The target is a DUF7674 domain-containing protein from Streptosporangiaceae.

Target sequence: MTYEDVVDRFVQEVPEFTSVWREHVADNGEVLPHVLFWHVTTFVLDAHERGDQKLVERCLDFLERALQSADVRVRELVGTSFVYSVGPWDSAVRDFIGTWPPLLREQAAHDGWQATEPRNKMR

Starting minibinder sequence: SENESPEEQDGIHTSEVLKPFIRAMRDFLNEAGRKGDLTPEEVRAEAQKIANKYLPLLSADGQKALRGLRRMMVKKFLAKQ

A model of the two together, with the target as the first chain:
Amino acid sequence: MTYEDVVDRFVQEVPEFTSVWREHVADNGEVLPHVLFWHVTTFVLDAHERGDQKLVERCLDFLERALQSADVRVRELVGTSFVYSVGPWDSAVRDFIGTWPPLLREQAAHDGWQATEPRNKMR
Amino acid sequence: SENESPEEQDGIHTSEVLKPFIRAMRDFLNEAGRKGDLTPEEVRAEAQKIANKYLPLLSADGQKALRGLRRMMVKKFLAKQ
Repeated sequence: MTYEDVVDRFVQEVPEFTSVWREHVADNGEVLPHVLFWHVTTFVLDAHERGDQKLVERCLDFLERALQSADVRVRELVGTSFVYSVGPWDSAVRDFIGTWPPLLREQAAHDGWQATEPRNKMR
Repeated sequence: SENESPEEQDGIHTSEVLKPFIRAMRDFLNEAGRKGDLTPEEVRAEAQKIANKYLPLLSADGQKALRGLRRMMVKKFLAKQ
């Protein structure tokens, strides 16, 4: 998986994303992977909100494999324009991120995700 | 010698510049949305000022990513006004 083919591979595995991809190309005249992956974030969060667990799992499984790419640009794309863009520091996504595959969860932890609220204020 | 590692700039440095740029943009747009005191033109102007701090740190490909992210974030913000 390379930076040059990651978007095409995502659309192949998640054909439901095709309309978002098409609109992106119409708006920008080309594929801009970092911009498009911000739309992947919205797409995944929206699927999660409506309870489409199978779609979410397919997206996250792809992104987990992308984090194993030998191409550092692919790993950076996923870490920056998906994981970071979710907002891992935000309690609203804490439980959702807790369900993620391990490499994605490790990236989120690096960017402020905590599995539980810190509670070390006891007397 | 200075003839080393253009690939280093394209890979590792891109994320180290894009993340603080994105954070600065989110902080600005969240505050702008809370106050509601900026015109669309003022929002675009401030977003450009933020981008100008980070653009010199990026390769040509990184700059293209940053400009695209700036445009997208402003467009989404203004659509919610």

All structures and binding outcomes described here are computed predictions, not measurements.

## Variant S15R

Ser15, in the binder's first helix, rests against target Glu76 and hydrogen-bonds to it. What happens when arginine takes its place?

By the model, the variant is far less likely to bind, so the starting design remains the parent sequence. Arg15 forms a salt bridge with Glu76, but binder Arg23 loses its hydrogen bond to target Tyr84. The site may be too tight for a long side chain, even one of complementary charge.

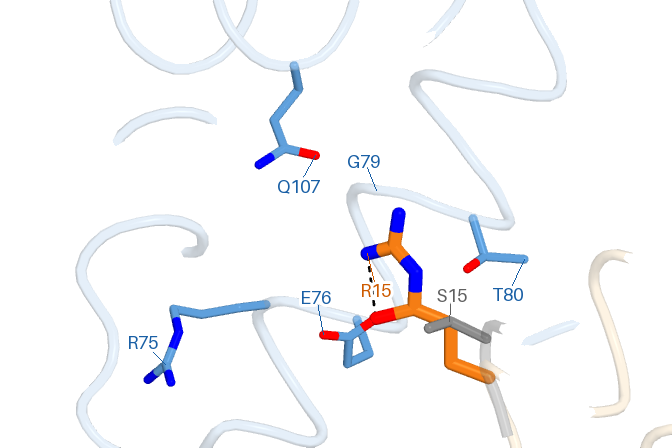
S15R near target Glu76 and Thr80, with the old side chain in gray, the new one in orange and target residues in blue. Each close-up shows one of several predicted models, with close polar atoms joined by dashes; only those that persist from model to model count as bonds in the text.

## Variant K19Y

One turn along, binder Lys19 lies against target Thr80 and Tyr84 and pairs with the charge of target Asp111. How does tyrosine compare?

It is far inferior by the score and is dropped. The model cannot place this variant reliably on the target, so no new contacts can explain the result.

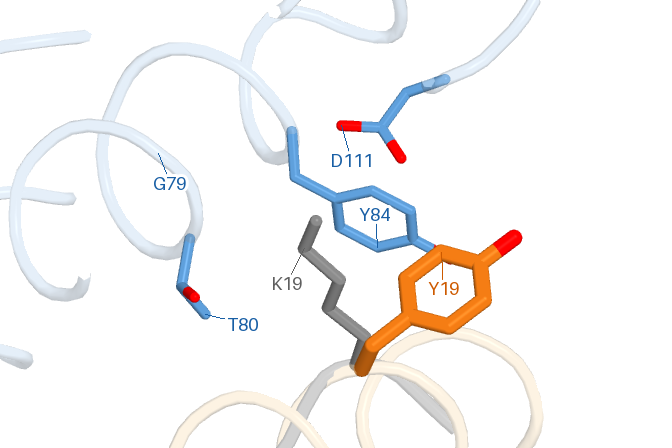
K19Y laid onto the parent's pose, beside target Thr80, Tyr84 and Asp111.

## Variant L69F

Leu69, in the binder's third helix, touches target His34, Val35 and Trp38. What does phenylalanine do here?

The model rates this variant more likely to bind, and it becomes the parent sequence. Phe69 meets target His34, Trp38 and Ser81. Binder Ile12 and Arg23 gain contacts with target Glu76 and Trp89, respectively, while other interactions disappear, including binder Lys19's salt bridge. The benefit could come from the larger ring or from a resettling of the interface.

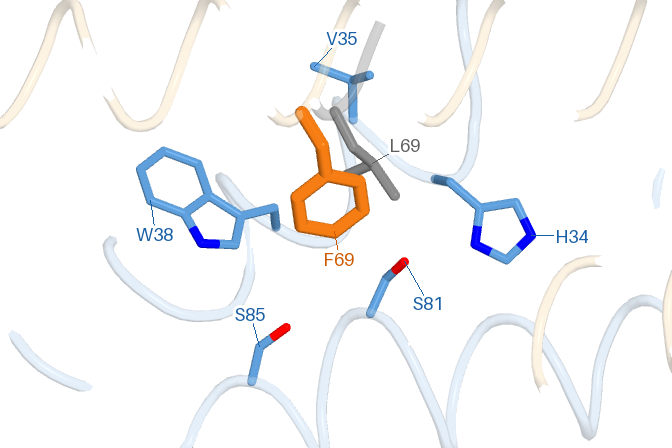
L69F among target His34, Val35, Trp38 and Ser81.

## Variant I12Y

Binder Ile12, in the first helix, sits against target Val72 and Glu76. How does a tyrosine replacement fare?

By the score it is far inferior, and Ile12 stays. Tyr12 only grazes Glu76 and misses Val72, and contacts shift farther along the helix. A branched aliphatic side chain probably fits this patch more closely than a long, polar-tipped ring.

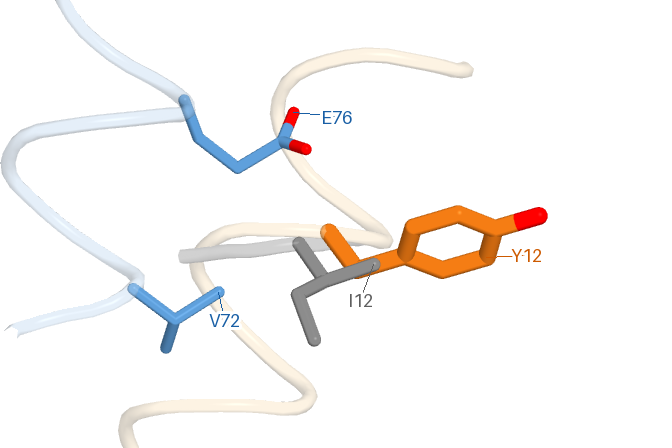
I12Y beside target Val72 and Glu76.

## Variant S15A

In the current parent sequence, binder Ser15 hydrogen-bonds to target Glu76 and Thr80. What follows when alanine removes its hydroxyl?

Binding becomes less likely, by the model, so serine is kept. Ala15 touches both residues but makes neither hydrogen bond. Together with S15R, this suggests that the position needs both small size and a hydroxyl.

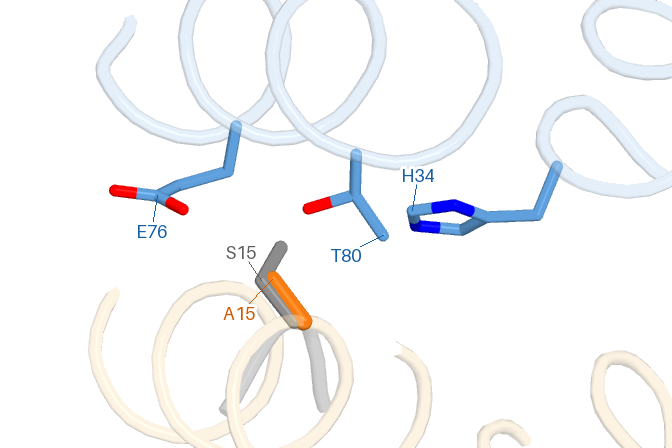
S15A with target His34, Glu76 and Thr80.

## Variant R23F

Arg23, in the binder's first helix, leans on target Tyr84 and Trp89. How does phenylalanine do beside these rings?

The variant is far inferior to the parent sequence by the score and is set aside. Phe23 hardly reaches either ring, and binder Met72 and Lys76 lose contacts in the third helix. Arginine's flexible chain may follow this surface in a way a rigid ring cannot.

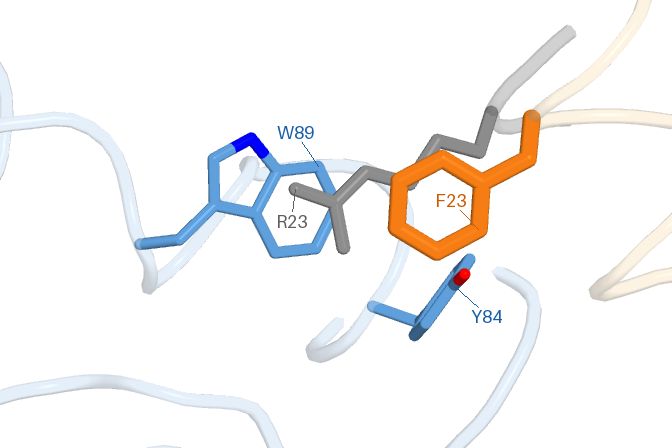
R23F next to target Tyr84 and Trp89.

## Variant E4Y

Glu4, in a loop near the binder's N-terminus, has no consistent target contact. What is the effect of tyrosine there?

This replacement is superior by the score, making E4Y+L69F the parent sequence. Tyr4 settles against target Val72, although binder Met72 loses touch with target Val35. The ring plausibly extends the interface by covering more of a nonpolar side chain.

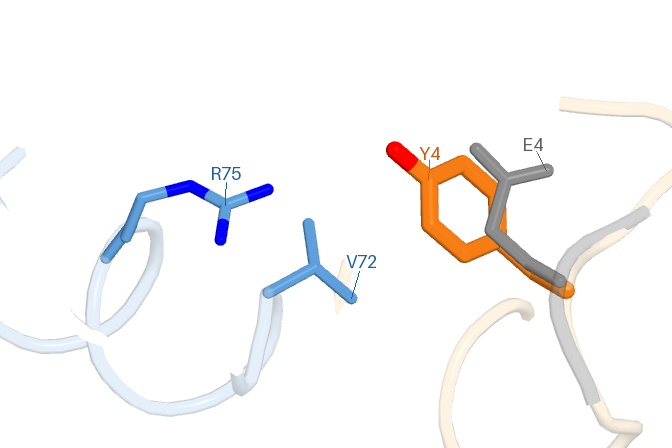
E4Y near target Val72 and Arg75.

## Variant K19P

Binder Lys19 now contacts target Thr80 and Tyr84 without a salt bridge. What if it becomes proline?

The variant is less likely to bind, by the model, and lysine stays. Pro19 keeps both contacts and some appear elsewhere, but target Thr80 loses its hydrogen bond with binder Ser15 and its contact with binder Leu18. Proline lacks a backbone amide hydrogen and may distort the first helix.

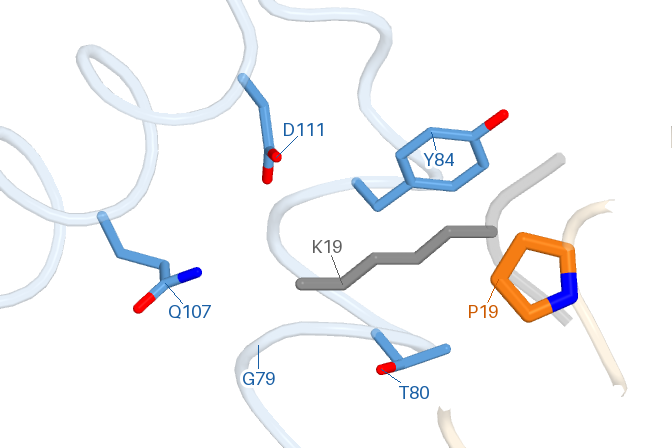
K19P facing target Thr80 and Tyr84.

## Variant K75E

Lys75, in the binder's third helix, lightly brushes target Glu23 and Asp27. Does reversing its charge matter?

The variant is about level by the score, and the parent sequence stands. Glu75 finds no lasting partner. The position is probably exposed enough for glutamate to turn away from the target's acids.

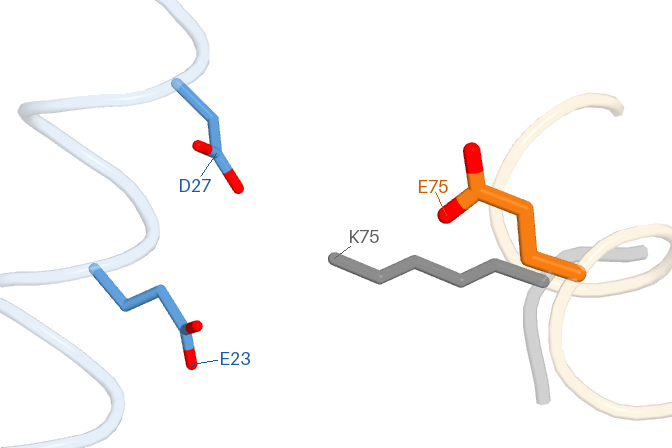
K75E near target Glu23 and Asp27.

## Variant K64L

In the same helix, binder Lys64 forms a salt bridge with target Glu30 and touches target Leu32. What does leucine change?

The model finds binding about equally likely, so the replacement is not adopted. Leu64 only skims target Leu32 and Val35. The lost salt bridge seems to contribute little, as is common for charge pairs exposed to water.

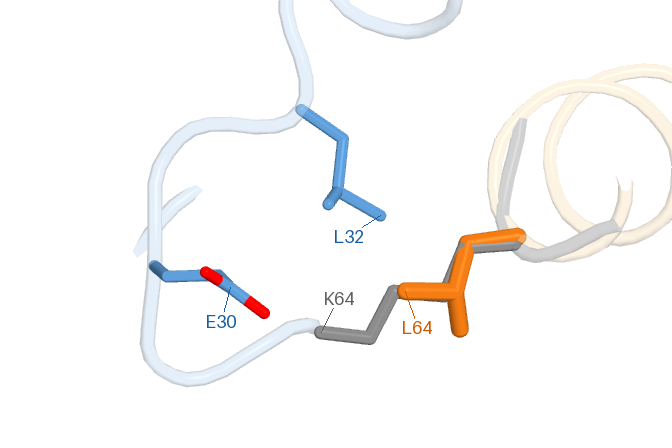
K64L beside target Glu30 and Leu32.

## Variant K76L

Binder Lys76, also in the third helix, contacts target Thr42 and forms a salt bridge with target Asp46. How does leucine fare at this position?

It is inferior by the score, and Lys76 is retained. Leu76 gives up both partners and lies against target Trp38. That nonpolar contact apparently cannot make up for lysine's reach and charge.

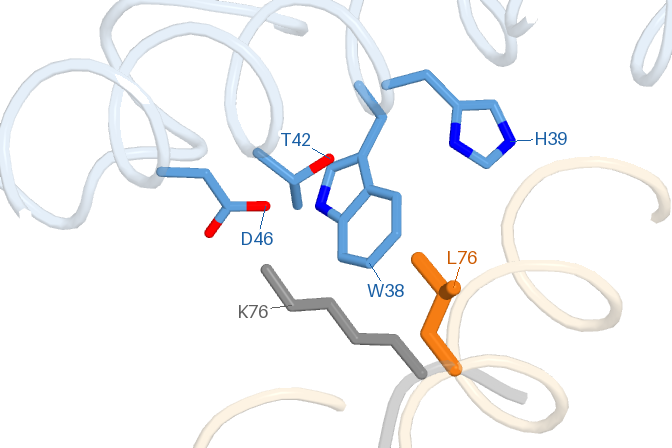
K76L with target Trp38, Thr42 and Asp46.

## Variant E8V

Glu8, in the binder's first helix, touches target Val72 and Arg73 while sitting near the like charge of target Asp71. What comes of an uncharged valine?

By the model, this variant is less likely to bind, so it is discarded. Val8 touches only Arg73, and binder Ser15 loses its hydrogen bond to target Glu76. Those losses seem to outweigh any relief from repulsion.

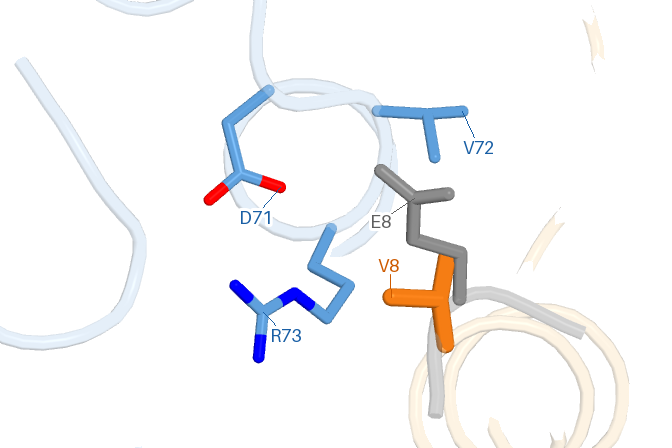
E8V alongside target Asp71, Val72 and Arg73.

## Variant R26M

Arg26, in the binder's first helix, hydrogen-bonds to the target backbone at Ser85 and Val86, lies against target Trp89 and forms a salt bridge with target Asp90. How does methionine compare?

The two are comparable by the score, leaving the parent sequence unchanged. Met26 keeps only the Trp89 contact. Arginine's polar bonds may do little more than repay the cost of shedding water.

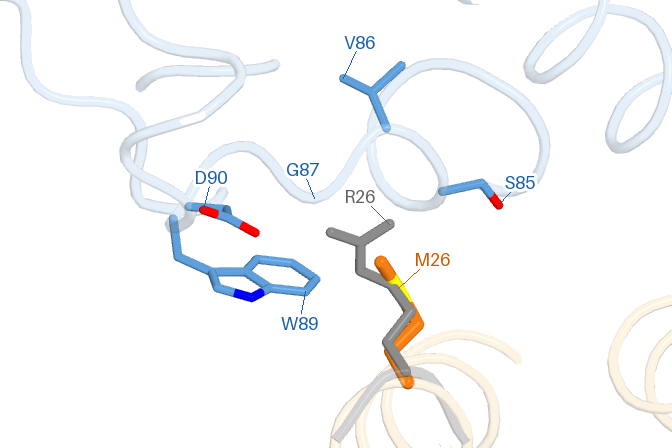
R26M near target Ser85, Val86, Trp89 and Asp90.

## Variant R26L

What if binder Arg26, with those same polar bonds and its contact with target Trp89, becomes a branched leucine?

The variant is about as likely to bind, by the model, and is not carried forward. Leu26 also touches Trp89, while binder Met72 loses contact with target Trp38. All three residues tried here meet Trp89, suggesting that this contact is enough.

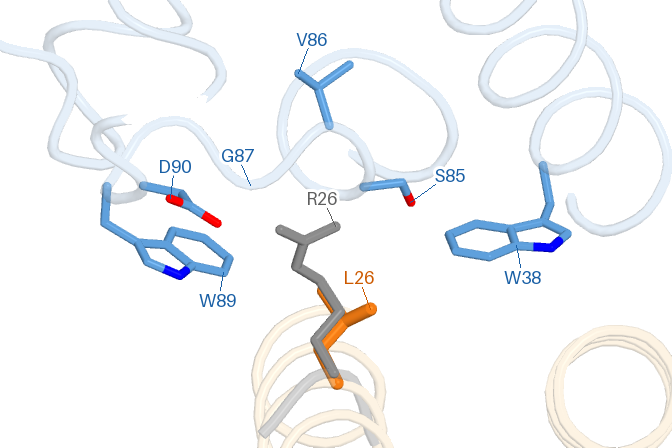
R26L with target Trp38, Trp89 and Asp90.

## Variant E8R

Binder Glu8 still touches target Val72 and Arg73, close to target Asp71. What does a positive charge do here?

Binding is far less likely, by the model, and glutamate stays. Arg8 holds no stable contact, binder Tyr4 and Ile12 both leave Val72, and binder Ser15 loses its hydrogen bond to target Glu76. Repulsion from Arg73 may contribute, but the loss with valine too suggests that glutamate helps seat this end of the helix.

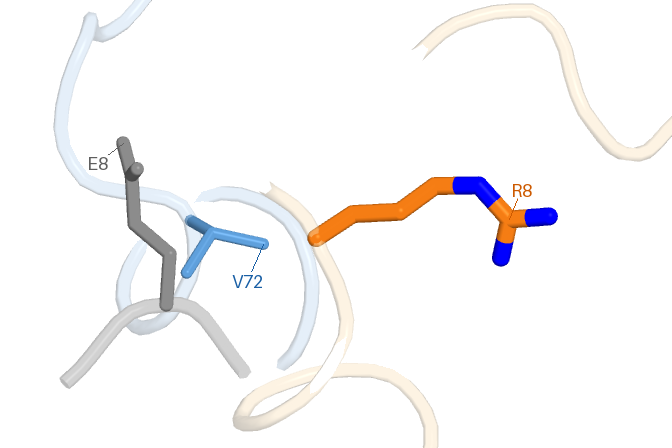
E8R near target Val72, with the parent binder laid onto the variant's pose.

## Variant F69L

Binder Phe69 contacts target His34, Trp38 and Ser81. With Tyr4 now in the binder, what does returning to leucine do?

The variant is superior by the score and becomes the parent sequence. Leu69 meets target Val35 and Trp38, and binder Met72 regains Val35, while binder Leu18 loses target Thr80. The contacts do not explain why L69F and its reversal both come out ahead; the preference may depend on the rest of the binder.

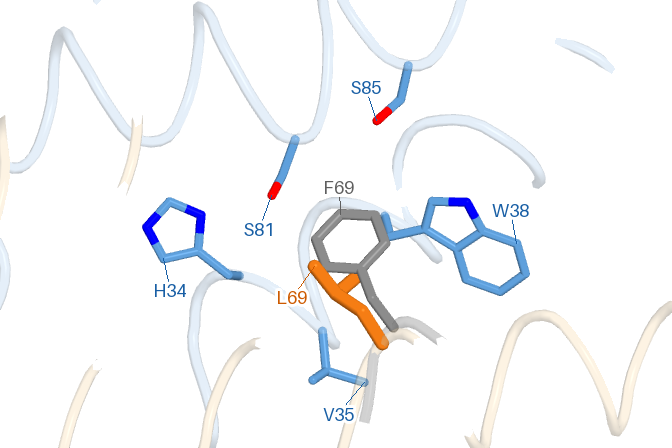
F69L among target His34, Val35, Trp38 and Ser81.

## What the predictions favor

The best design overall differs from the start only by E4Y and is far more likely to bind, by the model, with a confidently predicted interface.

Final sequence: SENYSPEEQDGIHTSEVLKPFIRAMRDFLNEAGRKGDLTPEEVRAEAQKIANKYLPLLSADGQKALRGLRRMMVKKFLAKQ

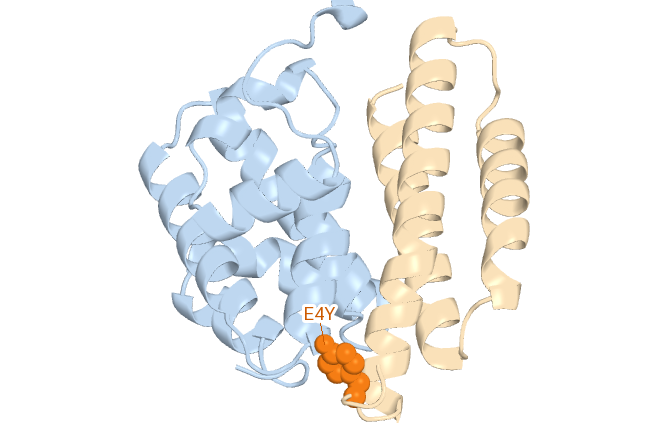
The final complex, with the target in pale blue, the binder in pale orange and the E4Y side chain as orange spheres.

The predictions favor a binder that covers target Val72 with tyrosine at position 4, glutamate at 8 and isoleucine at 12, and places a small serine at 15 to hydrogen-bond with target Glu76 and Thr80. The binder's long, flexible Lys19 and Arg23 suit the surface formed by target Thr80, Tyr84 and Trp89. In the third helix, nonpolar Leu69 and Met72 cover target Val35 and Trp38, though the choice of leucine over phenylalanine appears to depend on context. Lysine is preferred to leucine at binder position 76.

Binder positions 26, 64 and 75 tolerate the replacements tried, even where salt bridges are lost. The predictions disfavor aromatic rings at 12, 19 and 23, proline at 19, valine or arginine at 8, and either a long side chain or loss of the hydroxyl at 15.